# Substitutions in a nanobody designed against a MazG domain protein

The target was a MazG nucleotide pyrophosphohydrolase domain protein from Alphaproteobacteria. Its site comprised several helical segments and an adjoining loop. All structures and binding effects described here were predicted by computation, and none was measured.

Target sequence: MTVRPPQRYQPKPESVSAALDYEIAQEKASTLGRMGRQLEAAIAALAAFDAEQPAELTDERKAQRRRLVAEAGSALWHFVVQREALGLRDSARLLRDYKVPNEVRDRMGAFPPR

Starting nanobody (VHH) sequence: QVQLVESGGGMVQPGGSLRLSCAASGFTVSDYNMSWVRRAPGKGPEWVSTIFWDDGATYYADSVKGRFTISRDNAKNTLYLQMNSLKPEDTALYYCARLSYDSDTNSIYIYWGQGTQVTVSS

Folding the sequences together gives this model.
């Protein structure tokens, strides 16, 4: 396991502190939720693109597909990074649960370690 | 073994420029997706930029588009981040990161450097 970004400060629970803690927790939950939805949306966009049936495969259509794969791979990267920052180290579960295509997964890295 | 060493950080006034370097050893930089990630004081990690191994495509967070440029030098096995028009909001510890996927564990691994501090202030 490699070095992670540093952890954040944890405030004390009190009436005023409880309100602040709720805002921090809500922001973290909404960020992970947004990133998950962004990954789902990017994967869905690729699937919808592939479901189209053009009369001809142009260079422009090939280039657009590459961008959609790259966008999904980027969304996956951000989601994994954010999950690691929060101590969530279950990328195998993430890949299964979000049904991440192998092609999208492969846009994150080159070859596995030997 | 995989190592990433960032350098080039420092103090600079708003509007200034810096170039960060990430010297890689134990692997070839152009075989992996490489990213810059920053962490401002009291905030979580923020993705800055990525360069993809296969086609060299580059991507940037909206907050840095047009000001930052990611690049790599295969001869030196080094990743770079050219930062122009720096703002106080860019103050952060900047990390380079390498991603890899391991088919045996079906898991994604991220290797981080130690980070280099960038401070933008008057």

Residues were numbered sequentially along each chain, without an antibody numbering scheme. Each mutant was made from and compared with the baseline, the best design up to that point.

## F52Y

Once F52Y was made, the binder was predicted to grip more loosely than the baseline. In CDR2, Phe52 had rested against target Arg107, whereas tyrosine only grazed Arg107 and Met108. Binder Asn33 lost its hydrogen bond to the target Arg107 backbone and its packing on Met108, suggesting that the added hydroxyl disturbed the local fit.

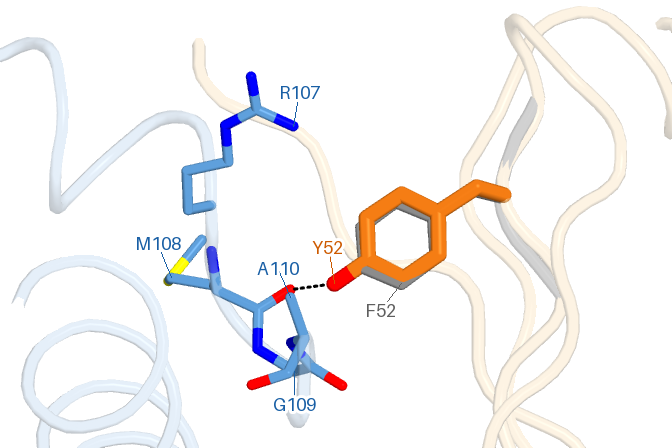
F52Y near target Arg107 and Met108, with the old binder overlaid on the new pose, the old side chain gray, the new one orange and target residues blue. These views use one predicted model apiece and draw its polar contacts as dashes; the text follows the consensus of the predictions, so the two can differ.

## Y32T

Y32T made little difference to predicted binding. Neither side chain at this CDR1 position touched the target consistently, although the pose shifted and binder Asn33 stopped packing against target Met108.

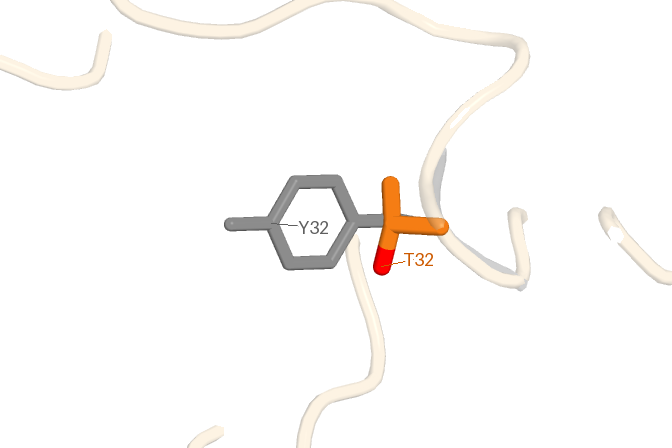
Y32T, with the old binder overlaid on the new pose and no target residue close enough to draw.

## F52H

Weaker binding was computed for F52H. The smaller, more polar ring left target Arg107 for Ala70 and Ser74, and binder Asn33 lost its hydrogen bond to the target Arg107 backbone. Like tyrosine, histidine apparently made a poorer partner for that arginine.

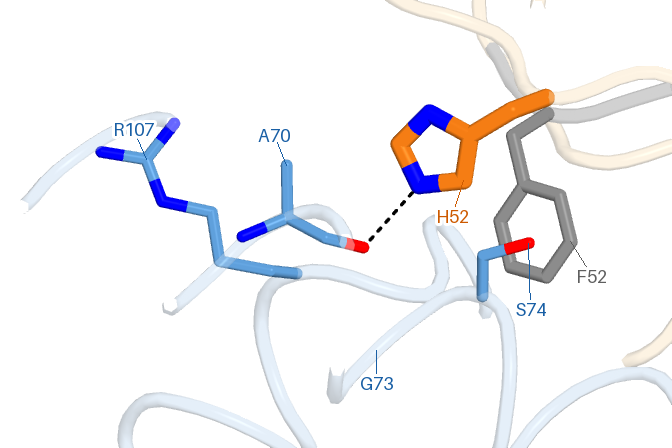
F52H near target Ala70, Ser74 and Arg107, with the old binder overlaid.

## D31S

With D31S, the binder was expected to hold about as tightly as the baseline. Asp31 in CDR1 had no persistent target contact. Serine merely brushed target Phe111, against which binder Tyr32 now packed.

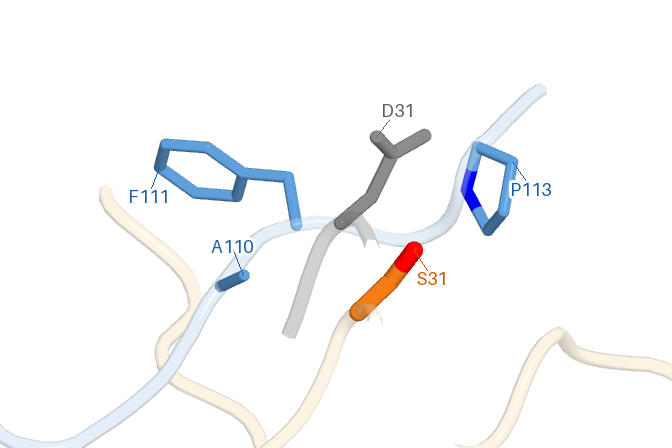
D31S near target Ala110, Phe111 and Pro113.

## Y101W

Y101W weakened predicted binding. In CDR3, Tyr101 had lain against target Leu95 and Arg105 and hydrogen-bonded to the latter. Tryptophan kept the packing and reached target Phe111, but the extra surface seemingly did not repay the lost bond.

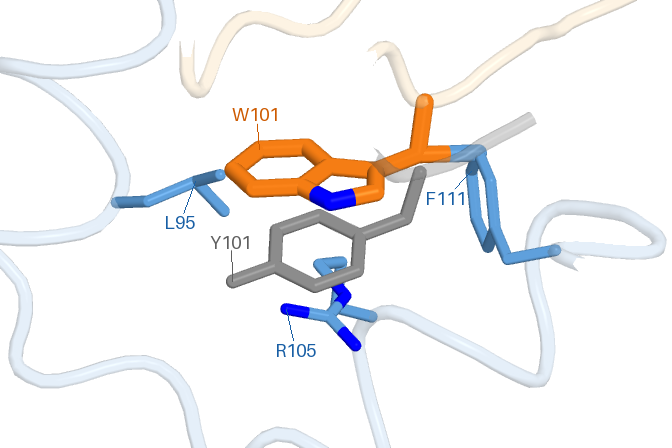
Y101W near target Leu95, Arg105 and Phe111.

## Y101R

Computation gave weaker binding for Y101R. Arginine formed a salt bridge with target Asp106 but gave up the Leu95 contact and the Arg105 hydrogen bond. It still lay against target Arg105, where like charges probably repelled.

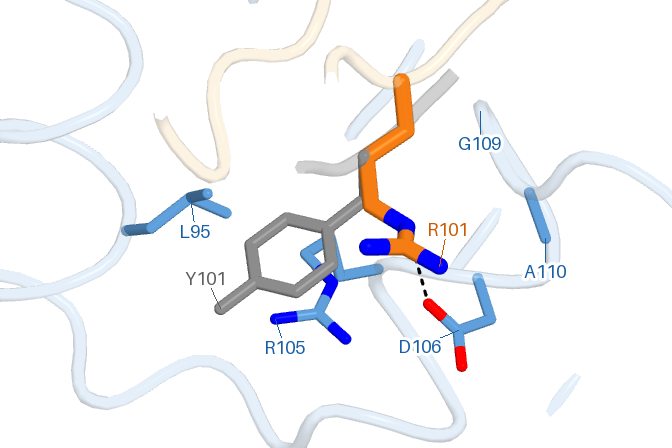
Y101R near target Leu95, Arg105 and Asp106.

## Y32I

After Y32I, the modelled grip was looser than the baseline's. Unlike tyrosine, isoleucine packed against target Phe111, but binder Asn33 lost its bond to the target Arg107 backbone and its packing on Met108. Whether those losses caused the decline was unclear.

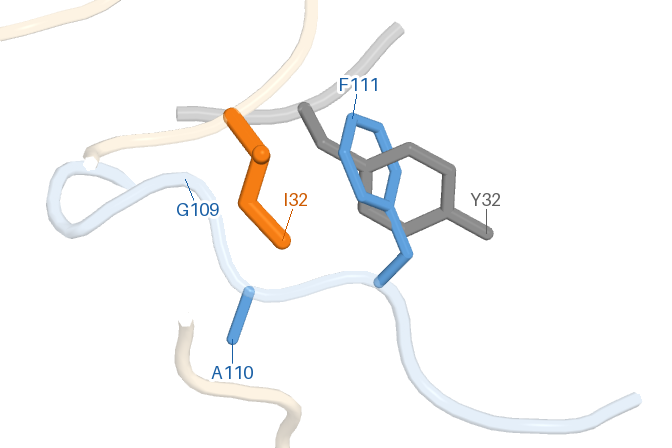
Y32I near target Gly109, Ala110 and Phe111.

## D102E

D102E left predicted binding about the same. Neither acidic side chain in CDR3 engaged the target steadily. Binder Asn33 lost the same contacts as with Y32I, so these alone did not explain that mutant's result.

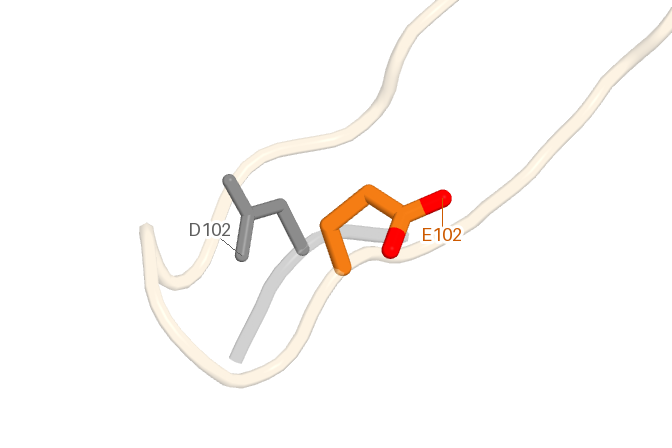
D102E, with the old binder overlaid and no target residue close enough to draw.

## L99G

Tighter binding was computed for L99G, which became the baseline. In CDR3, Leu99 had pressed against target Trp77 and Met108, which glycine scarcely reached. Binder Phe52 gained packing on target Trp77, and binder Trp53 bonded to the target Arg107 backbone. Hydrogen bonds from binder Asn33 to the target Met108 backbone and from binder Tyr101 to target Arg105 were lost. Removing the side chain may have let CDR2 settle closer.

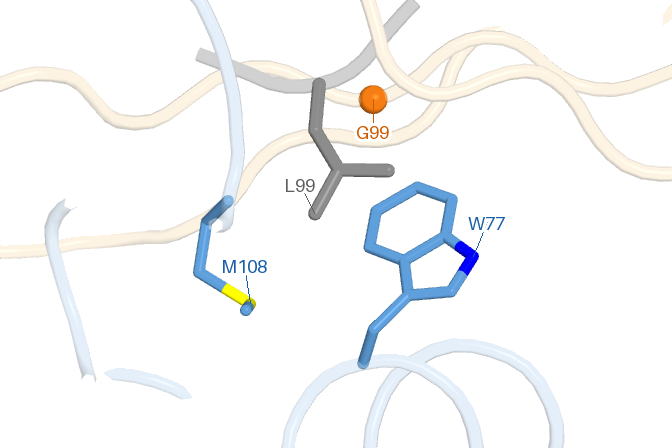
L99G near target Trp77 and Met108.

## S100R

Once S100R was made, the predicted grip roughly matched the baseline's. Ser100 in CDR3 had skimmed target Met108 and Ala110. Arginine hydrogen-bonded to the target Phe111 backbone, without evident benefit.

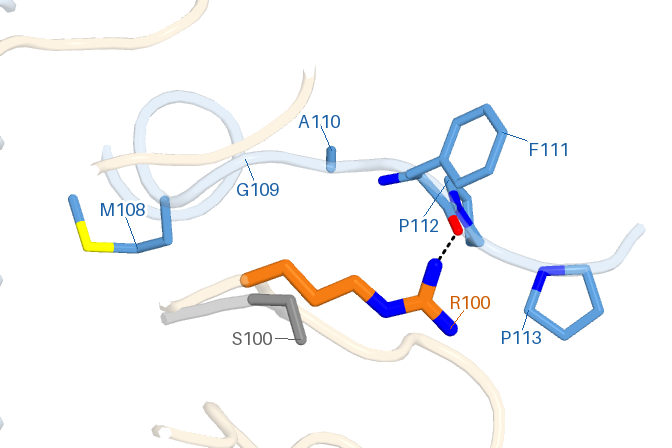
S100R beside target Met108 through Pro113.

## N33V

N33V strengthened predicted binding and joined L99G in the baseline. Both residues at this CDR1 position packed against target Trp77 and Met108, but asparagine's hydrogen bond to the Arg107 backbone gave way to a backbone-to-backbone bond with Met108. Valine's nonpolar side chain probably suited these hydrophobic neighbors better.

Binder Thr50 exchanged a hydrogen bond to target Trp77 for packing on His78, binder Trp53 reached target Ala110, and binder Tyr101 regained its bond to target Arg105. Binder Ile108 stopped packing against target Ser91.

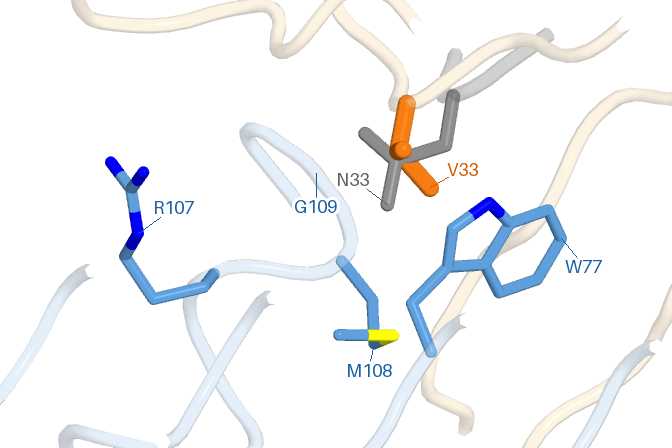
N33V near target Trp77, Arg107 and Met108.

## G99A

Far weaker binding was computed for G99A. Alanine met target Trp77 more fully than glycine had, and binder Ile108 regained packing on target Ser91. However, binder Val33 and Thr50 lost their hydrogen bonds to target Met108 and His78, respectively, and binder Asp31 lost packing on target Ala110. Even a methyl group may have propped the surfaces apart, as leucine apparently had.

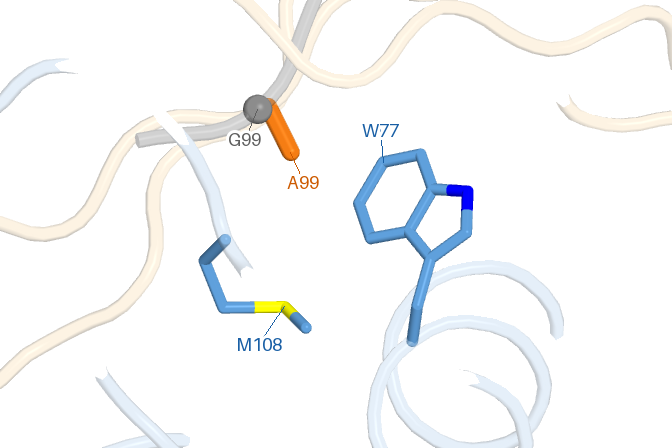
G99A near target Trp77 and Met108.

## F52Q

With F52Q, the binder was predicted to hold more loosely than the baseline. Phe52 by now covered target Gly73, Ser74, Trp77 and Arg107, whereas glutamine only grazed Ser74 and Arg107. Binder Tyr59 gained a hydrogen bond to target Ser74, but binder Asp55 lost its salt bridge to target Arg107. A flexible amide seemed a poor replacement for the broad nonpolar ring.

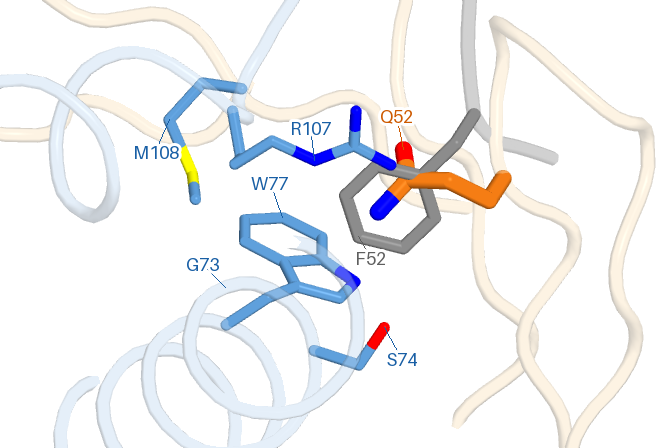
F52Q near target Gly73, Ser74, Trp77 and Arg107.

## S107T

S107T made no appreciable difference to modelled binding. Serine and threonine alike made only glancing contact from CDR3 with target Ser91 and Ala92.

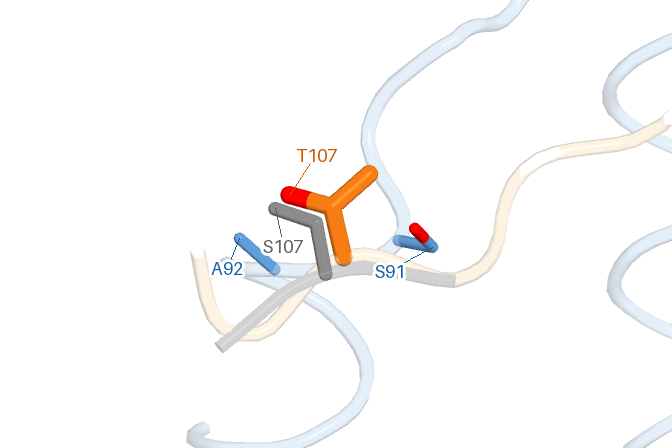
S107T near target Ser91 and Ala92.

## I108F

Computation gave much weaker binding for I108F. In CDR3, Ile108 had nestled among target Leu76, Val80, Leu95 and Met108, with its backbone hydrogen-bonded to Ser91. Phenylalanine kept these contacts and added packing on target Ser91 and Arg105. Yet binder Asp31, Ser35 and Tyr101 lost packing on target Ala110, Trp77 and Met108, respectively, suggesting that the bulkier ring unseated other parts of the interface.

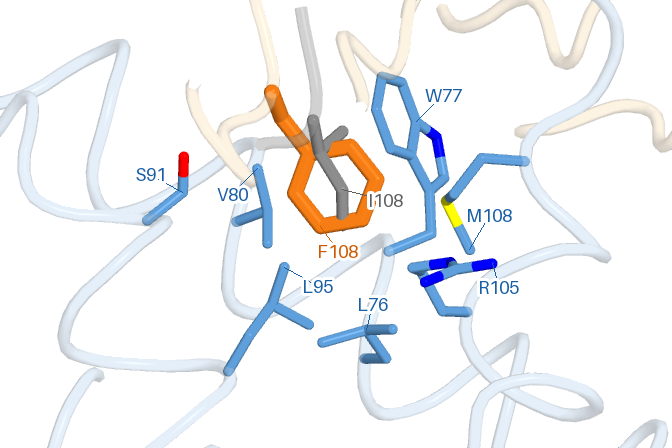
I108F among target Leu76, Val80, Ser91, Leu95 and Met108.

## S100R revisited

Once S100R was made in the Val33 baseline, the expected grip was again about unchanged. Like serine, arginine only brushed target Met108, and it added a faint touch on Pro113.

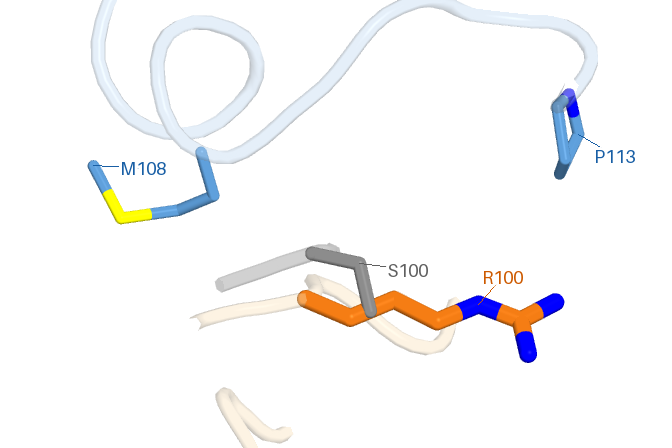
S100R near target Met108 and Pro113.

## I110W

I110W made predicted binding far weaker. Ile110 in CDR3 had sat against target Trp77, Val80, Val81 and Glu84, and tryptophan kept all but Trp77. Binder Asp31 lost its packing and backbone bond with target Ala110, and binder Val33 its backbone bond with target Met108. New contacts from binder Tyr32, Trp47 and Ile108 to target Phe111, Gln82 and Ser91, respectively, did not compensate. The indole was probably too large for this helical surface.

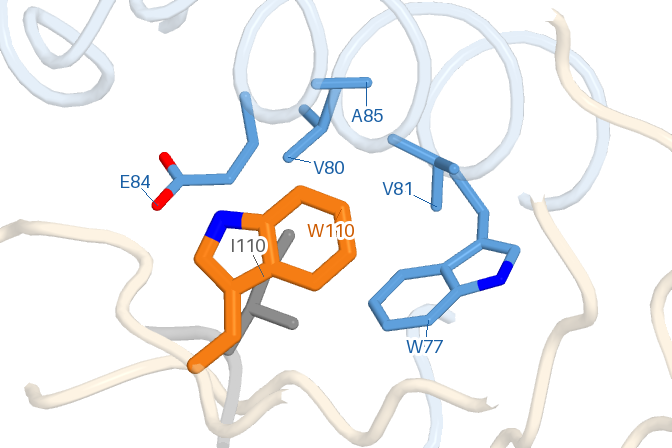
I110W near target Trp77, Val80, Val81 and Glu84.

## D55V

Essentially unaltered binding was computed for D55V. Asp55 in CDR2 had formed a salt bridge with target Arg107, while valine made no lasting contact. Binder Asp31 moved from target Ala110 to a backbone bond with Phe111, binder Tyr32 settled on target Gly109 and Ala110, and binder Val33 lost its bond to target Met108. The bridge was perhaps dispensable because binder Asp54 also paired with that arginine.

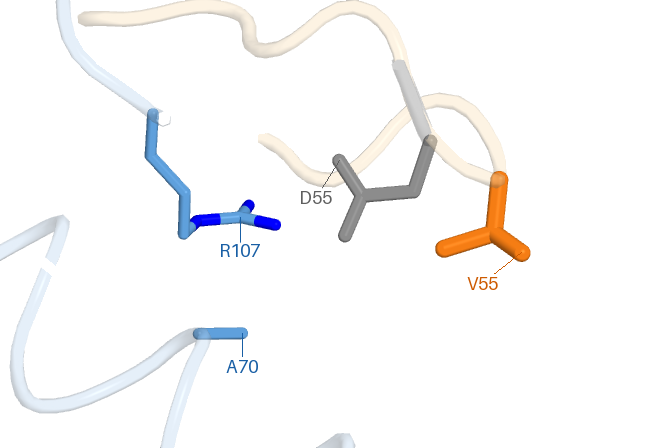
D55V near target Ala70 and Arg107.

## I108H

After I108H, the predicted grip was far looser than the baseline's. Histidine hydrogen-bonded to target Ser91 and packed against Ser91, Leu95 and Met108, but lacked isoleucine's contacts with Leu76 and Val80. Binder Asp31 also lost its hold on target Ala110. A polar ring presumably fitted this hydrophobic patch poorly.

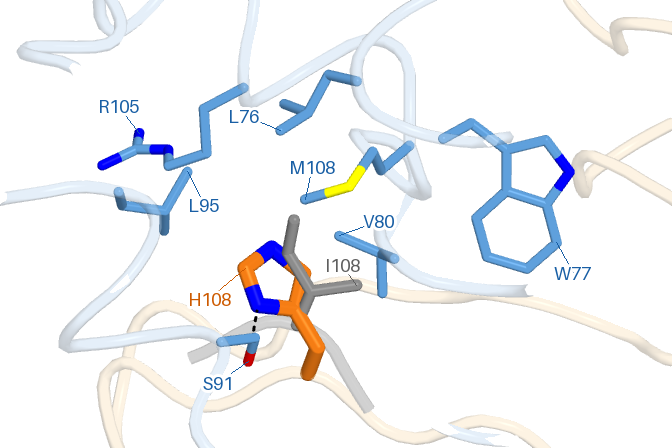
I108H among target Leu76, Val80, Ser91, Leu95 and Met108.

## The final design and the target's preferences

The best design carried N33V and L99G and was predicted to bind far more tightly than the starting nanobody.

Final sequence: QVQLVESGGGMVQPGGSLRLSCAASGFTVSDYVMSWVRRAPGKGPEWVSTIFWDDGATYYADSVKGRFTISRDNAKNTLYLQMNSLKPEDTALYYCARGSYDSDTNSIYIYWGQGTQVTVSS

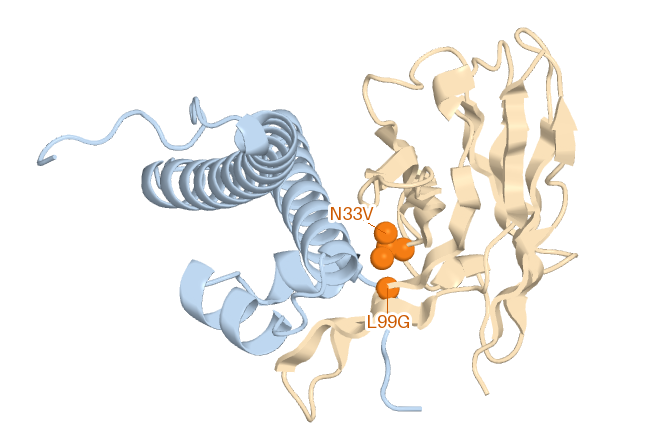
The final complex, with the target pale blue, the binder pale orange and the N33V and L99G substitutions marked by orange spheres.

The predictions favored a close, largely nonpolar fit around target Trp77 and Met108, with valine at binder position 33 and no side chain at 99. They preferred isoleucine at binder positions 108 and 110 against the helices, phenylalanine at 52 against target Arg107, and tyrosine at 101, which combined packing with a hydrogen bond to target Arg105. Binder Ser35, Pro45, Trp47 and Trp112 in the framework and Thr50, Trp53, Asp54 and Tyr59 in CDR2 also lined the interface but were not varied.

The predictions most strongly disfavored alanine at binder position 99 and the rings tried at 108 and 110. They also disfavored more polar residues at 52, tryptophan or arginine at 101, and isoleucine at 32, while the substitutions tried at 31, 55, 100, 102 and 107 mattered little. Overall, they appeared to favor side chains that let the whole binder seat well over larger ones that added local contacts.